# A nanobody against TusB from Paraglaciecola

A tryptophan ends the target's sequence, just beyond a short strand and a helix with exposed hydrophobic side chains. Together they formed the site for a nanobody modelled against this protein, the sulfurtransferase complex subunit TusB from Paraglaciecola. Every structure here was computed, and every gain, loss or tie is likewise an estimate, not a measurement.

Target: MILHKLSASPFTSTSLIDCLKRAVTTDKILLTQDAIYTCQLKNAEDLLAPFAPIYCINDDLIARGIKLNQQLYQAVDYAHFVELSLTCKQVISW

Starting nanobody: QVKLEESGGGSVQTGGSLRLTCAASGRTSGTWVMGWFRQAPGKEREFVSGIILDLGITGYADSVKGRFTISRDNAKNTVDLQMNSLKPEDTAIYYCAARELSSSGPPKTYYLYWGQGTQVTVSS

Computed backbone of the complex, before any changes:
Amino acid sequence: MILHKLSASPFTSTSLIDCLKRAVTTDKILLTQDAIYTCQLKNAEDLLAPFAPIYCINDDLIARGIKLNQQLYQAVDYAHFVELSLTCKQVISW
Amino acid sequence: QVKLEESGGGSVQTGGSLRLTCAASGRTSGTWVMGWFRQAPGKEREFVSGIILDLGITGYADSVKGRFTISRDNAKNTVDLQMNSLKPEDTAIYYCAARELSSSGPPKTYYLYWGQGTQVTVSS
Repeated sequence: MILHKLSASPFTSTSLIDCLKRAVTTDKILLTQDAIYTCQLKNAEDLLAPFAPIYCINDDLIARGIKLNQQLYQAVDYAHFVELSLTCKQVISW
Repeated sequence: QVKLEESGGGSVQTGGSLRLTCAASGRTSGTWVMGWFRQAPGKEREFVSGIILDLGITGYADSVKGRFTISRDNAKNTVDLQMNSLKPEDTAIYYCAARELSSSGPPKTYYLYWGQGTQVTVSS
């Protein structure tokens, strides 16, 4: 099980698409920093659905004024981030 | 290569305390997370606590919250786990683990490094 950590905006980077080509459905996807804007993209939902829940750093959501309106995404605090960072076999930072 | 060496294990009675130390050597510069896992006989290894070294951000498993405290000493390259109010169910081999979290440039894969383990036994 791999944790895929994304930080680049979906508007300026192909990191999300590149990540999803490599990920398997048992992997975990974590959106941080500007990658959190993915949560506002309707056209990303079908691509992300097999990997649900998609983790989003709560502090990054608050900083950008983003509310999670979808069952696809789950907000995580820093304590869960620490745990995810240690419990996955591998971490790939995109 | 990163090397992790645990110390501080031993036997105590219920309600007692122990302090585990993990000494790390060979870490590259960058952002690192370190932490503790434990494995009781016949059970899977489970997460106990962790800390992001540069930021001091900590996390705890629910079963140890309020009783265990993780801390770091960057000058000594150590991470400590203070275990208070110990219970028999805390009996396990405790393992230190570490991973680099840094990102820059092309995508990178980071694997966990593991220590050899130290036994903690809590008697009734």

Numbering runs sequentially along each chain, with no antibody scheme applied. At the start, the nanobody's CDR1, CDR2 and framework residues F37 and F47 covered the target's helix from Y78 to T87, while CDR3 followed the strand from Q90 to S93 and reached W94. A script picked the swaps, always in the nanobody, and each variant was compared with the current lead, the best design up to then.

## Round 1: G59->L/L112->D

G59 in CDR2 grazed the target's A79 and V82, and L112 in CDR3 rested against its L86. The predicted interface was far worse than that of the starting design.

No reliable pose emerged. Leucine may have crowded the helix, or aspartate may have put a charge against a hydrophobic partner; the pairing left the cause open.

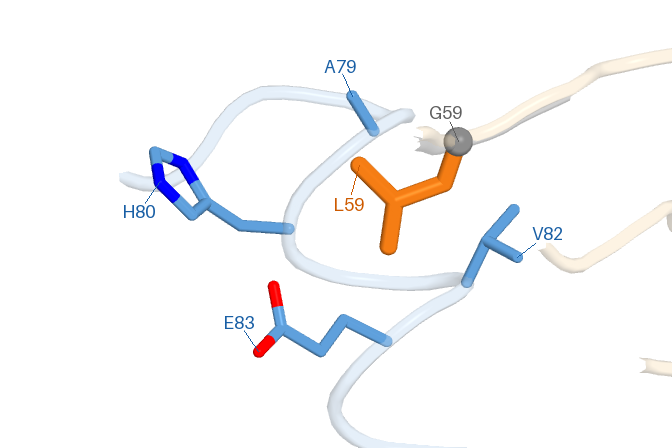
G59->L laid onto the earlier pose near target A79, H80, V82 and E83, with the old side chain gray, the new one orange and target residues blue. Here and below, any dashes link polar atoms that lie close in one sampled model; some don't hold up in repeat predictions, and the text doesn't count them.

## Round 2: G50->L/S103->A

G50 in CDR2 lay just within reach of the target's V82 and L86, while S103 in CDR3 brushed K5 and S93. The variant was predicted to bind much less tightly than the current lead.

The model could not place it with confidence. Leucine needs far more room than glycine, which made crowding a plausible cause, though the loss of the serine hydroxyl was not tested separately.

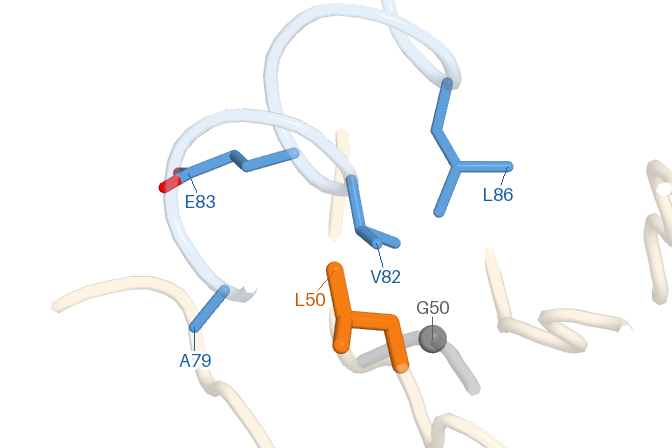
G50->L beside target A79, V82, E83 and L86.

## Round 3: G50->D

The same glycine, at the fringe of the target's V82 and L86, was swapped alone. Judged against the current lead, aspartate made about no difference to computed binding, and the lead stayed.

The pose changed, however, leaving D50 in faint contact with the target's Y37, A63 and R64. The tie therefore gave no evidence that aspartate fitted the original site.

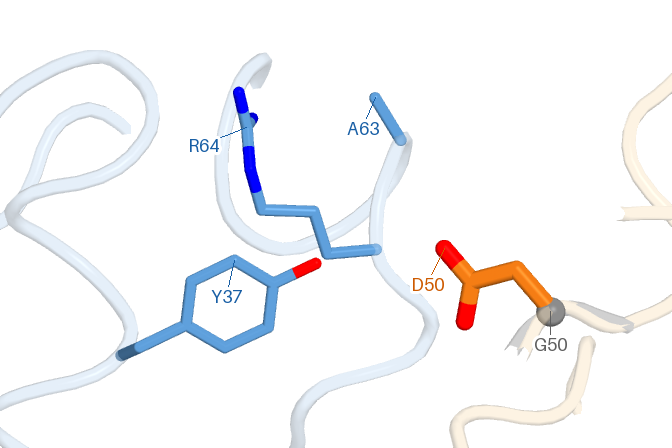
G50->D near target Y37, A63 and R64, with the old binder laid onto the new pose.

## Round 4: L112->K

This swap changed only the CDR3 leucine that leaned on the target's L86. The prediction was a large loss of affinity.

No dependable pose remained. Lysine is flexible and charged, probably a poor substitute for a branched hydrocarbon beside L86. Aspartate at this position may have posed a similar problem in round 1.

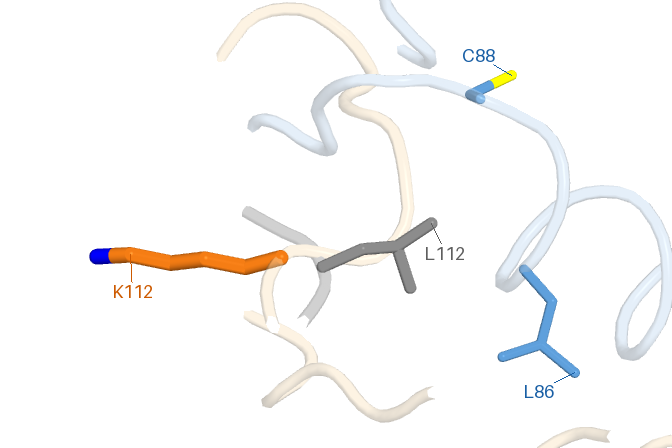
L112->K laid onto the earlier pose beside target L86 and C88.

## Round 5: I52->L/G105->E

I52 in CDR2 sat against the target's F81 and V82, whereas G105 in CDR3 had no lasting contact. Predicted binding improved greatly, and this variant became the current lead.

L52 now met Y78 and F81, and the nanobody's L101 picked up the target's V91. E105 still had no steady partner. Leucine branches farther from the backbone than isoleucine and may have fitted the aromatic pair better, but an indirect effect of glutamate on the CDR3 loop could not be excluded.

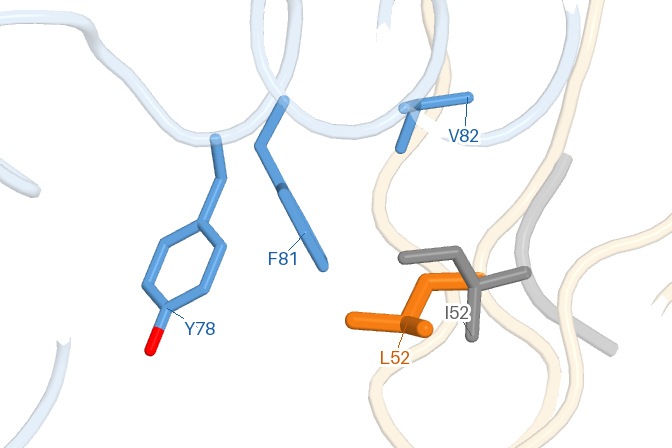
I52->L with target Y78, F81 and V82.

## Round 6: R99->L/P107->L

In CDR3, R99 hydrogen-bonded to the target's backbone at S85, C88 and K89 and lay along Q90 and V91. P107 rested on W94. The pair of swaps was expected to weaken binding severely.

The complex had no trustworthy pose. Arginine can donate hydrogen bonds to the carbonyls left exposed where a helix ends, and a leucine side chain cannot. Losing proline's rigidity may also have mattered.

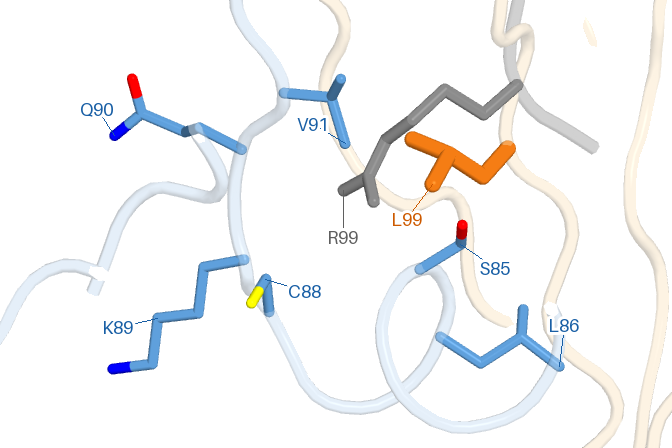
R99->L with target S85, L86, C88, K89, Q90 and V91.

## Round 7: G35->D/S102->Y

G35 in CDR1 only skimmed the target's L86, as S102 in CDR3 did its S93. The modelled interface fell far below that of the current lead.

No convincing placement was found. Both swaps enlarged a small residue close to the target, and aspartate also brought charge near L86, so either could have been responsible.

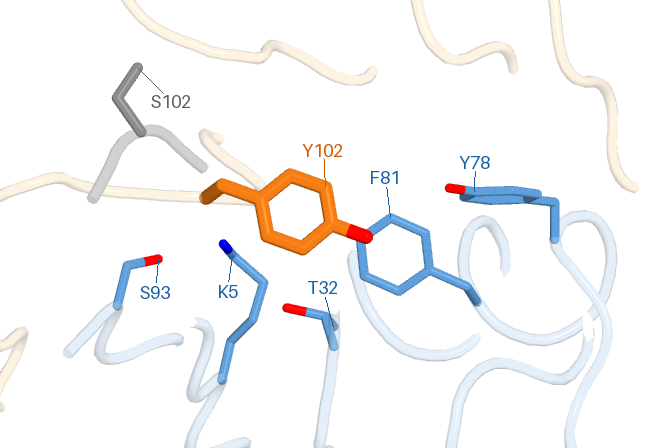
S102->Y laid onto the earlier pose among target K5, T32, Y78, F81 and S93.

## Round 8: L101->F/K108->Q

L101 in CDR3 nestled against the target's F81, S85 and V91, with backbone hydrogen bonds to K5 and S93. K108 paired with S93 backbone to backbone. This variant was computed to bind far less tightly than the current lead.

Its pose was unresolved. Glutamine can make the same backbone bond as lysine, so suspicion fell on the bulky ring at 101, without proof from this pair.

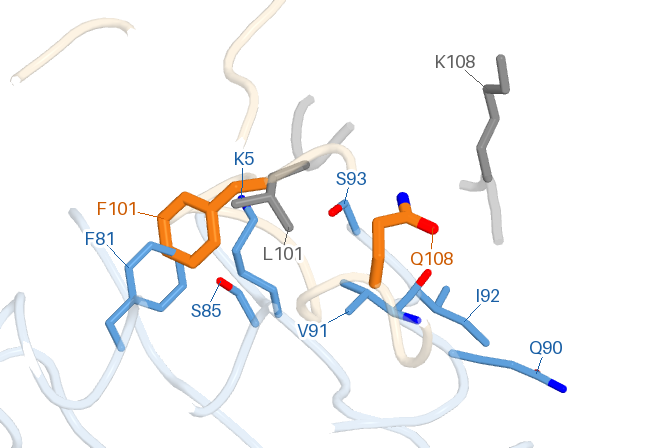
L101->F/K108->Q laid onto the earlier pose with target K5, F81, S85, Q90, V91, I92 and S93.

## Round 9: L101->T

Here the leucine lying against the target's F81, S85 and V91 was replaced alone. Relative to the current lead, threonine diminished predicted binding.

T101 kept the backbone hydrogen bond to K5 but lost the one to S93, along with all of leucine's packing. The shorter, more polar side chain apparently could not fill the space between helix and strand.

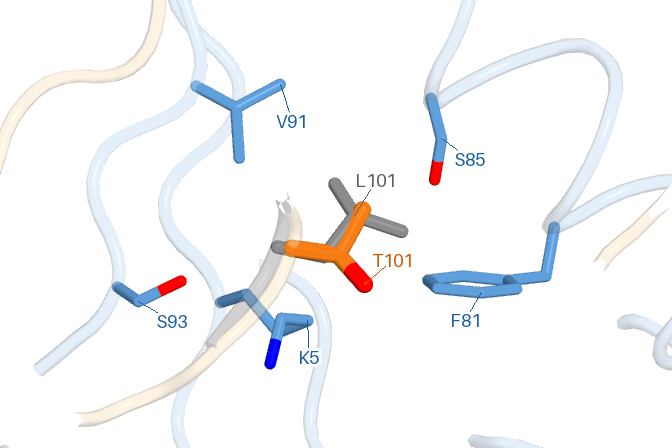
L101->T with target K5, F81, S85, V91 and S93.

## Round 10: S103->V/T109->V

Both positions were in CDR3. S103 hydrogen-bonded to the target's S7, and T109 did so to R22 while touching Q90 and I92. The estimate was a gain in affinity, and both valines were carried into the new lead.

V103 settled against W94, and V109 kept Q90 and I92. Elsewhere, the nanobody's L52 gained V82, Y110 packed against V91, and Y111 hydrogen-bonded to Q90. Its backbone bonds from L101 to K5 and from K108 to S93 disappeared. Added nonpolar contact seemed to outweigh the lost hydrogen bonds, though neither valine could be credited alone.

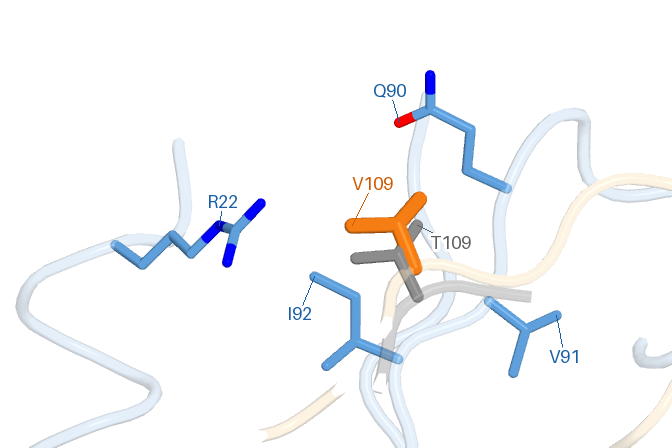
T109->V with target R22, Q90, V91 and I92.

## Round 11: I57->T/L101->S

I57 in CDR2 lay on the target's Y78. L101 now touched S85 and V91 and had a backbone bond to S93. Modelled binding suffered badly.

T57 still reached Y78, but S101 had only a backbone bond to K5. The nanobody's L52, V103 and Y110 lost packing with V82, W94 and V91, respectively, and gains at V33, R99 and K108 evidently did not compensate. As in round 9, a small polar residue at 101 probably left a gap, although T57 may have contributed.

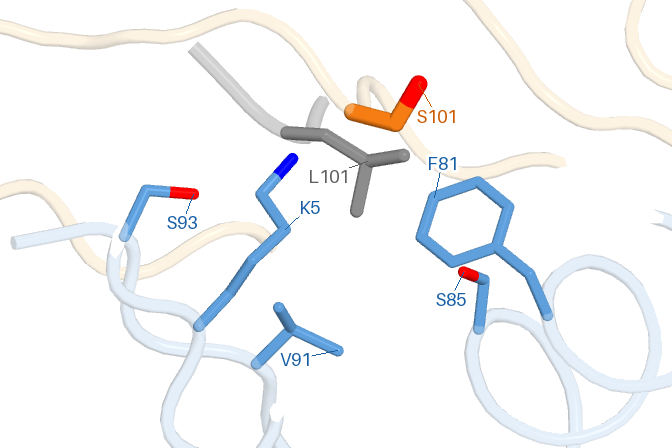
L101->S with target K5, F81, S85, V91 and S93.

## Round 12: R99->Y/L112->R

R99 bonded to the target's backbone at S85, C88 and K89 and touched V91, while L112 covered L86. These swaps were expected to weaken binding sharply.

The model offered no firm pose. Tyrosine could hardly reproduce arginine's spread of hydrogen bonds, and arginine at 112 again put charge beside L86. Either change might have been enough.

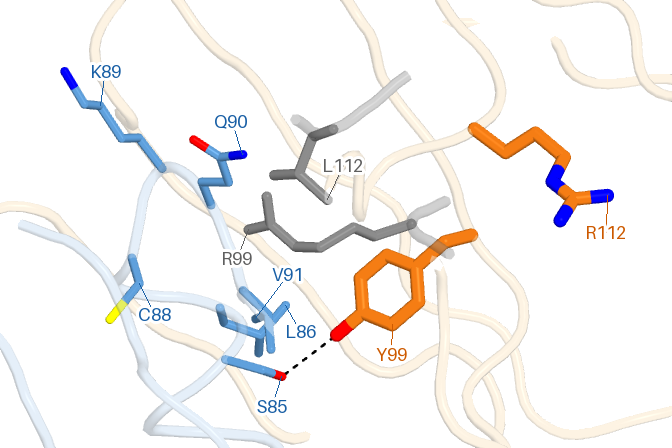
R99->Y/L112->R with target S85, L86, C88, K89, Q90 and V91.

## Round 13: L101->V/P107->F

L101 contacted the target's S85, V91 and S93, and P107 lay against W94. The computed interface was much poorer than the current lead's.

V101 touched F81 and made a backbone bond to K5, giving up leucine's partners. F107 kept W94, reached R22 and paired with the backbone of S93. Despite further gains at V33, R99 and K108, the nanobody's L52 came away from F81 and V82, and V103 from W94. Valine may have been too short, or phenylalanine may have displaced the loop.

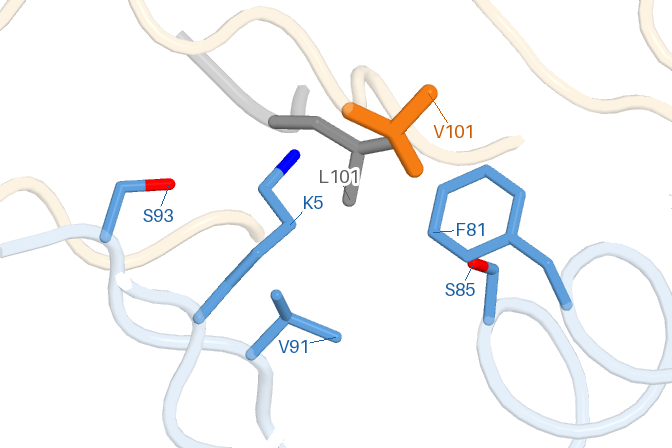
L101->V with target K5, F81, S85, V91 and S93.

## Round 14: S102->D/Y111->Q

In CDR3, S102 made glancing contact with the target's S93, and Y111 both lay against Q90 and hydrogen-bonded to it. The variant was predicted to bind far more weakly than the current lead.

It could not be positioned reliably. Glutamine lacks tyrosine's broad, flat face, and aspartate added charge close to the strand, but their effects were not separated.

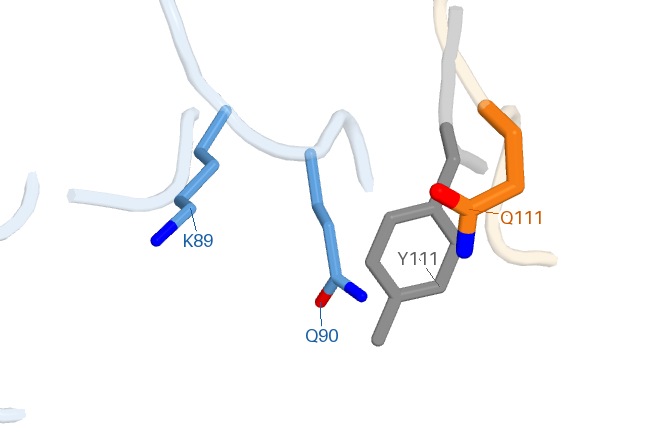
Y111->Q with target K89 and Q90.

## Round 15: P107->A/L112->A

P107 and L112 supplied nonpolar contact with the target's W94 and L86, respectively. Against the current lead, the two alanines greatly reduced predicted binding.

No credible pose resulted. Neither swap added charge or bulk, which pointed to lost packing, a floppier CDR3 or both.

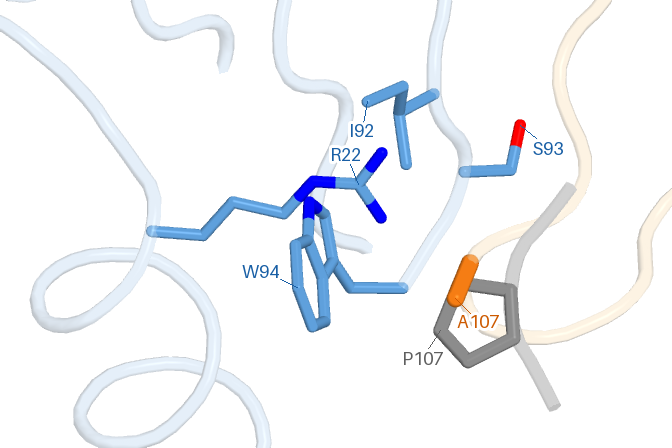
P107->A with target R22, I92, S93 and W94.

## Round 16: L101->F

Phenylalanine was tried alone in place of the leucine contacting the target's S85, V91 and S93. The modelled result was a steep drop in affinity.

Again the pose was uncertain, so this swap could do the damage without round 8's K108->Q. With smaller residues also faring poorly, the space probably matched leucine's size and shape closely.

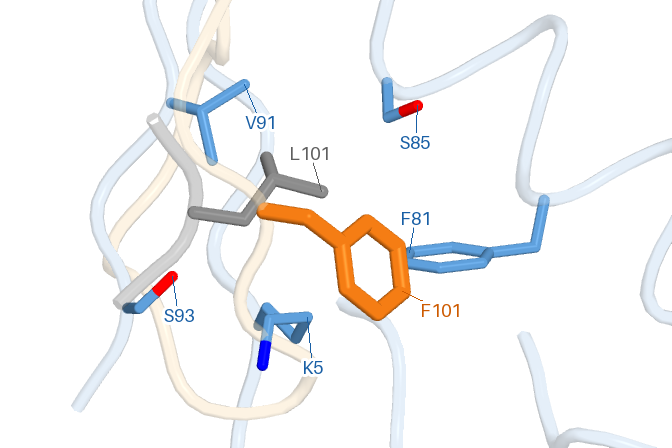
L101->F laid onto the earlier pose with target K5, F81, S85, V91 and S93.

## Round 17: I57->M

This swap replaced the CDR2 isoleucine resting on the target's Y78. Predicted binding improved, and the variant became the current lead.

M57 kept Y78, and the nanobody's L55 now reached it too. Methionine's flexible, unbranched chain may have let the loop close more snugly around the ring.

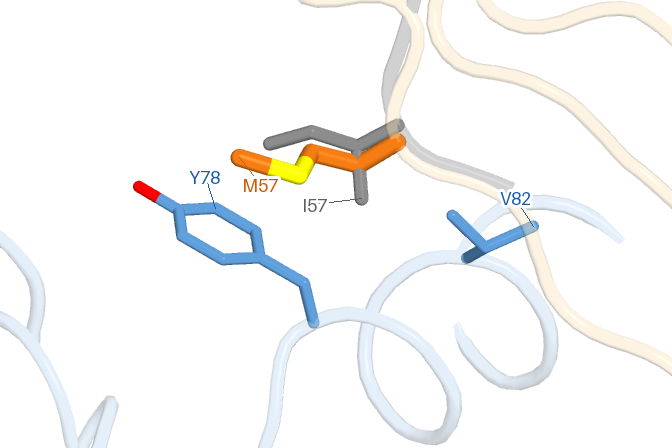
I57->M with target Y78 and V82.

## What this target wants from a binder

The best design carried I52->L/I57->M/S103->V/G105->E/T109->V. It had a confidently modelled interface and was predicted to bind far better than the start.

Final nanobody: QVKLEESGGGSVQTGGSLRLTCAASGRTSGTWVMGWFRQAPGKEREFVSGILLDLGMTGYADSVKGRFTISRDNAKNTVDLQMNSLKPEDTAIYYCAARELSVSEPPKVYYLYWGQGTQVTVSS

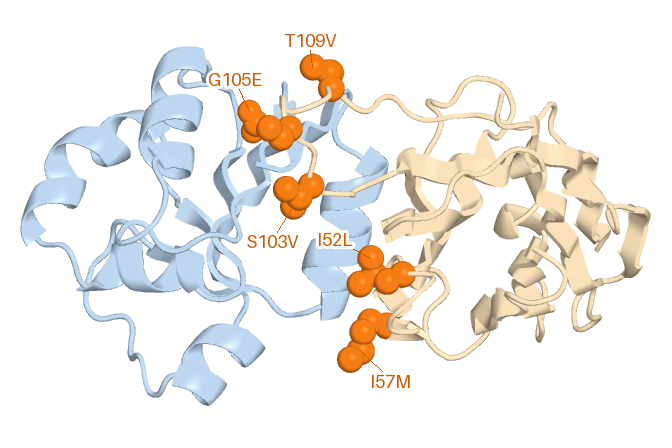
The whole final complex, with the target pale blue, the nanobody pale orange and the side chains that differ from the start as orange spheres.

Along the target's helix, the predictions favored hydrophobic cover. The nanobody's L52, L55 and M57 gathered around Y78, with L52 also meeting F81 and V82. Its V33, F37, F47 and L112 surrounded L86. Where the helix ended, they favored keeping arginine at 99 to bond with the backbone, although R99 was only ever replaced alongside another swap.

Along the strand, they favored leucine at 101 against the target's S85 and V91, backbone pairing from Y110 to V91, and Y111 on Q90. Compact nonpolar residues suited the rest, with V109 on I92, and V103 and P107 on W94.

The clearest things to avoid were a larger or a smaller, polar residue at 101 and lysine at 112; every other replacement at those positions also came with a predicted loss. Paired swaps suggested caution about replacing P107 or Y111 and about enlarging G35, G50, G59 or S102.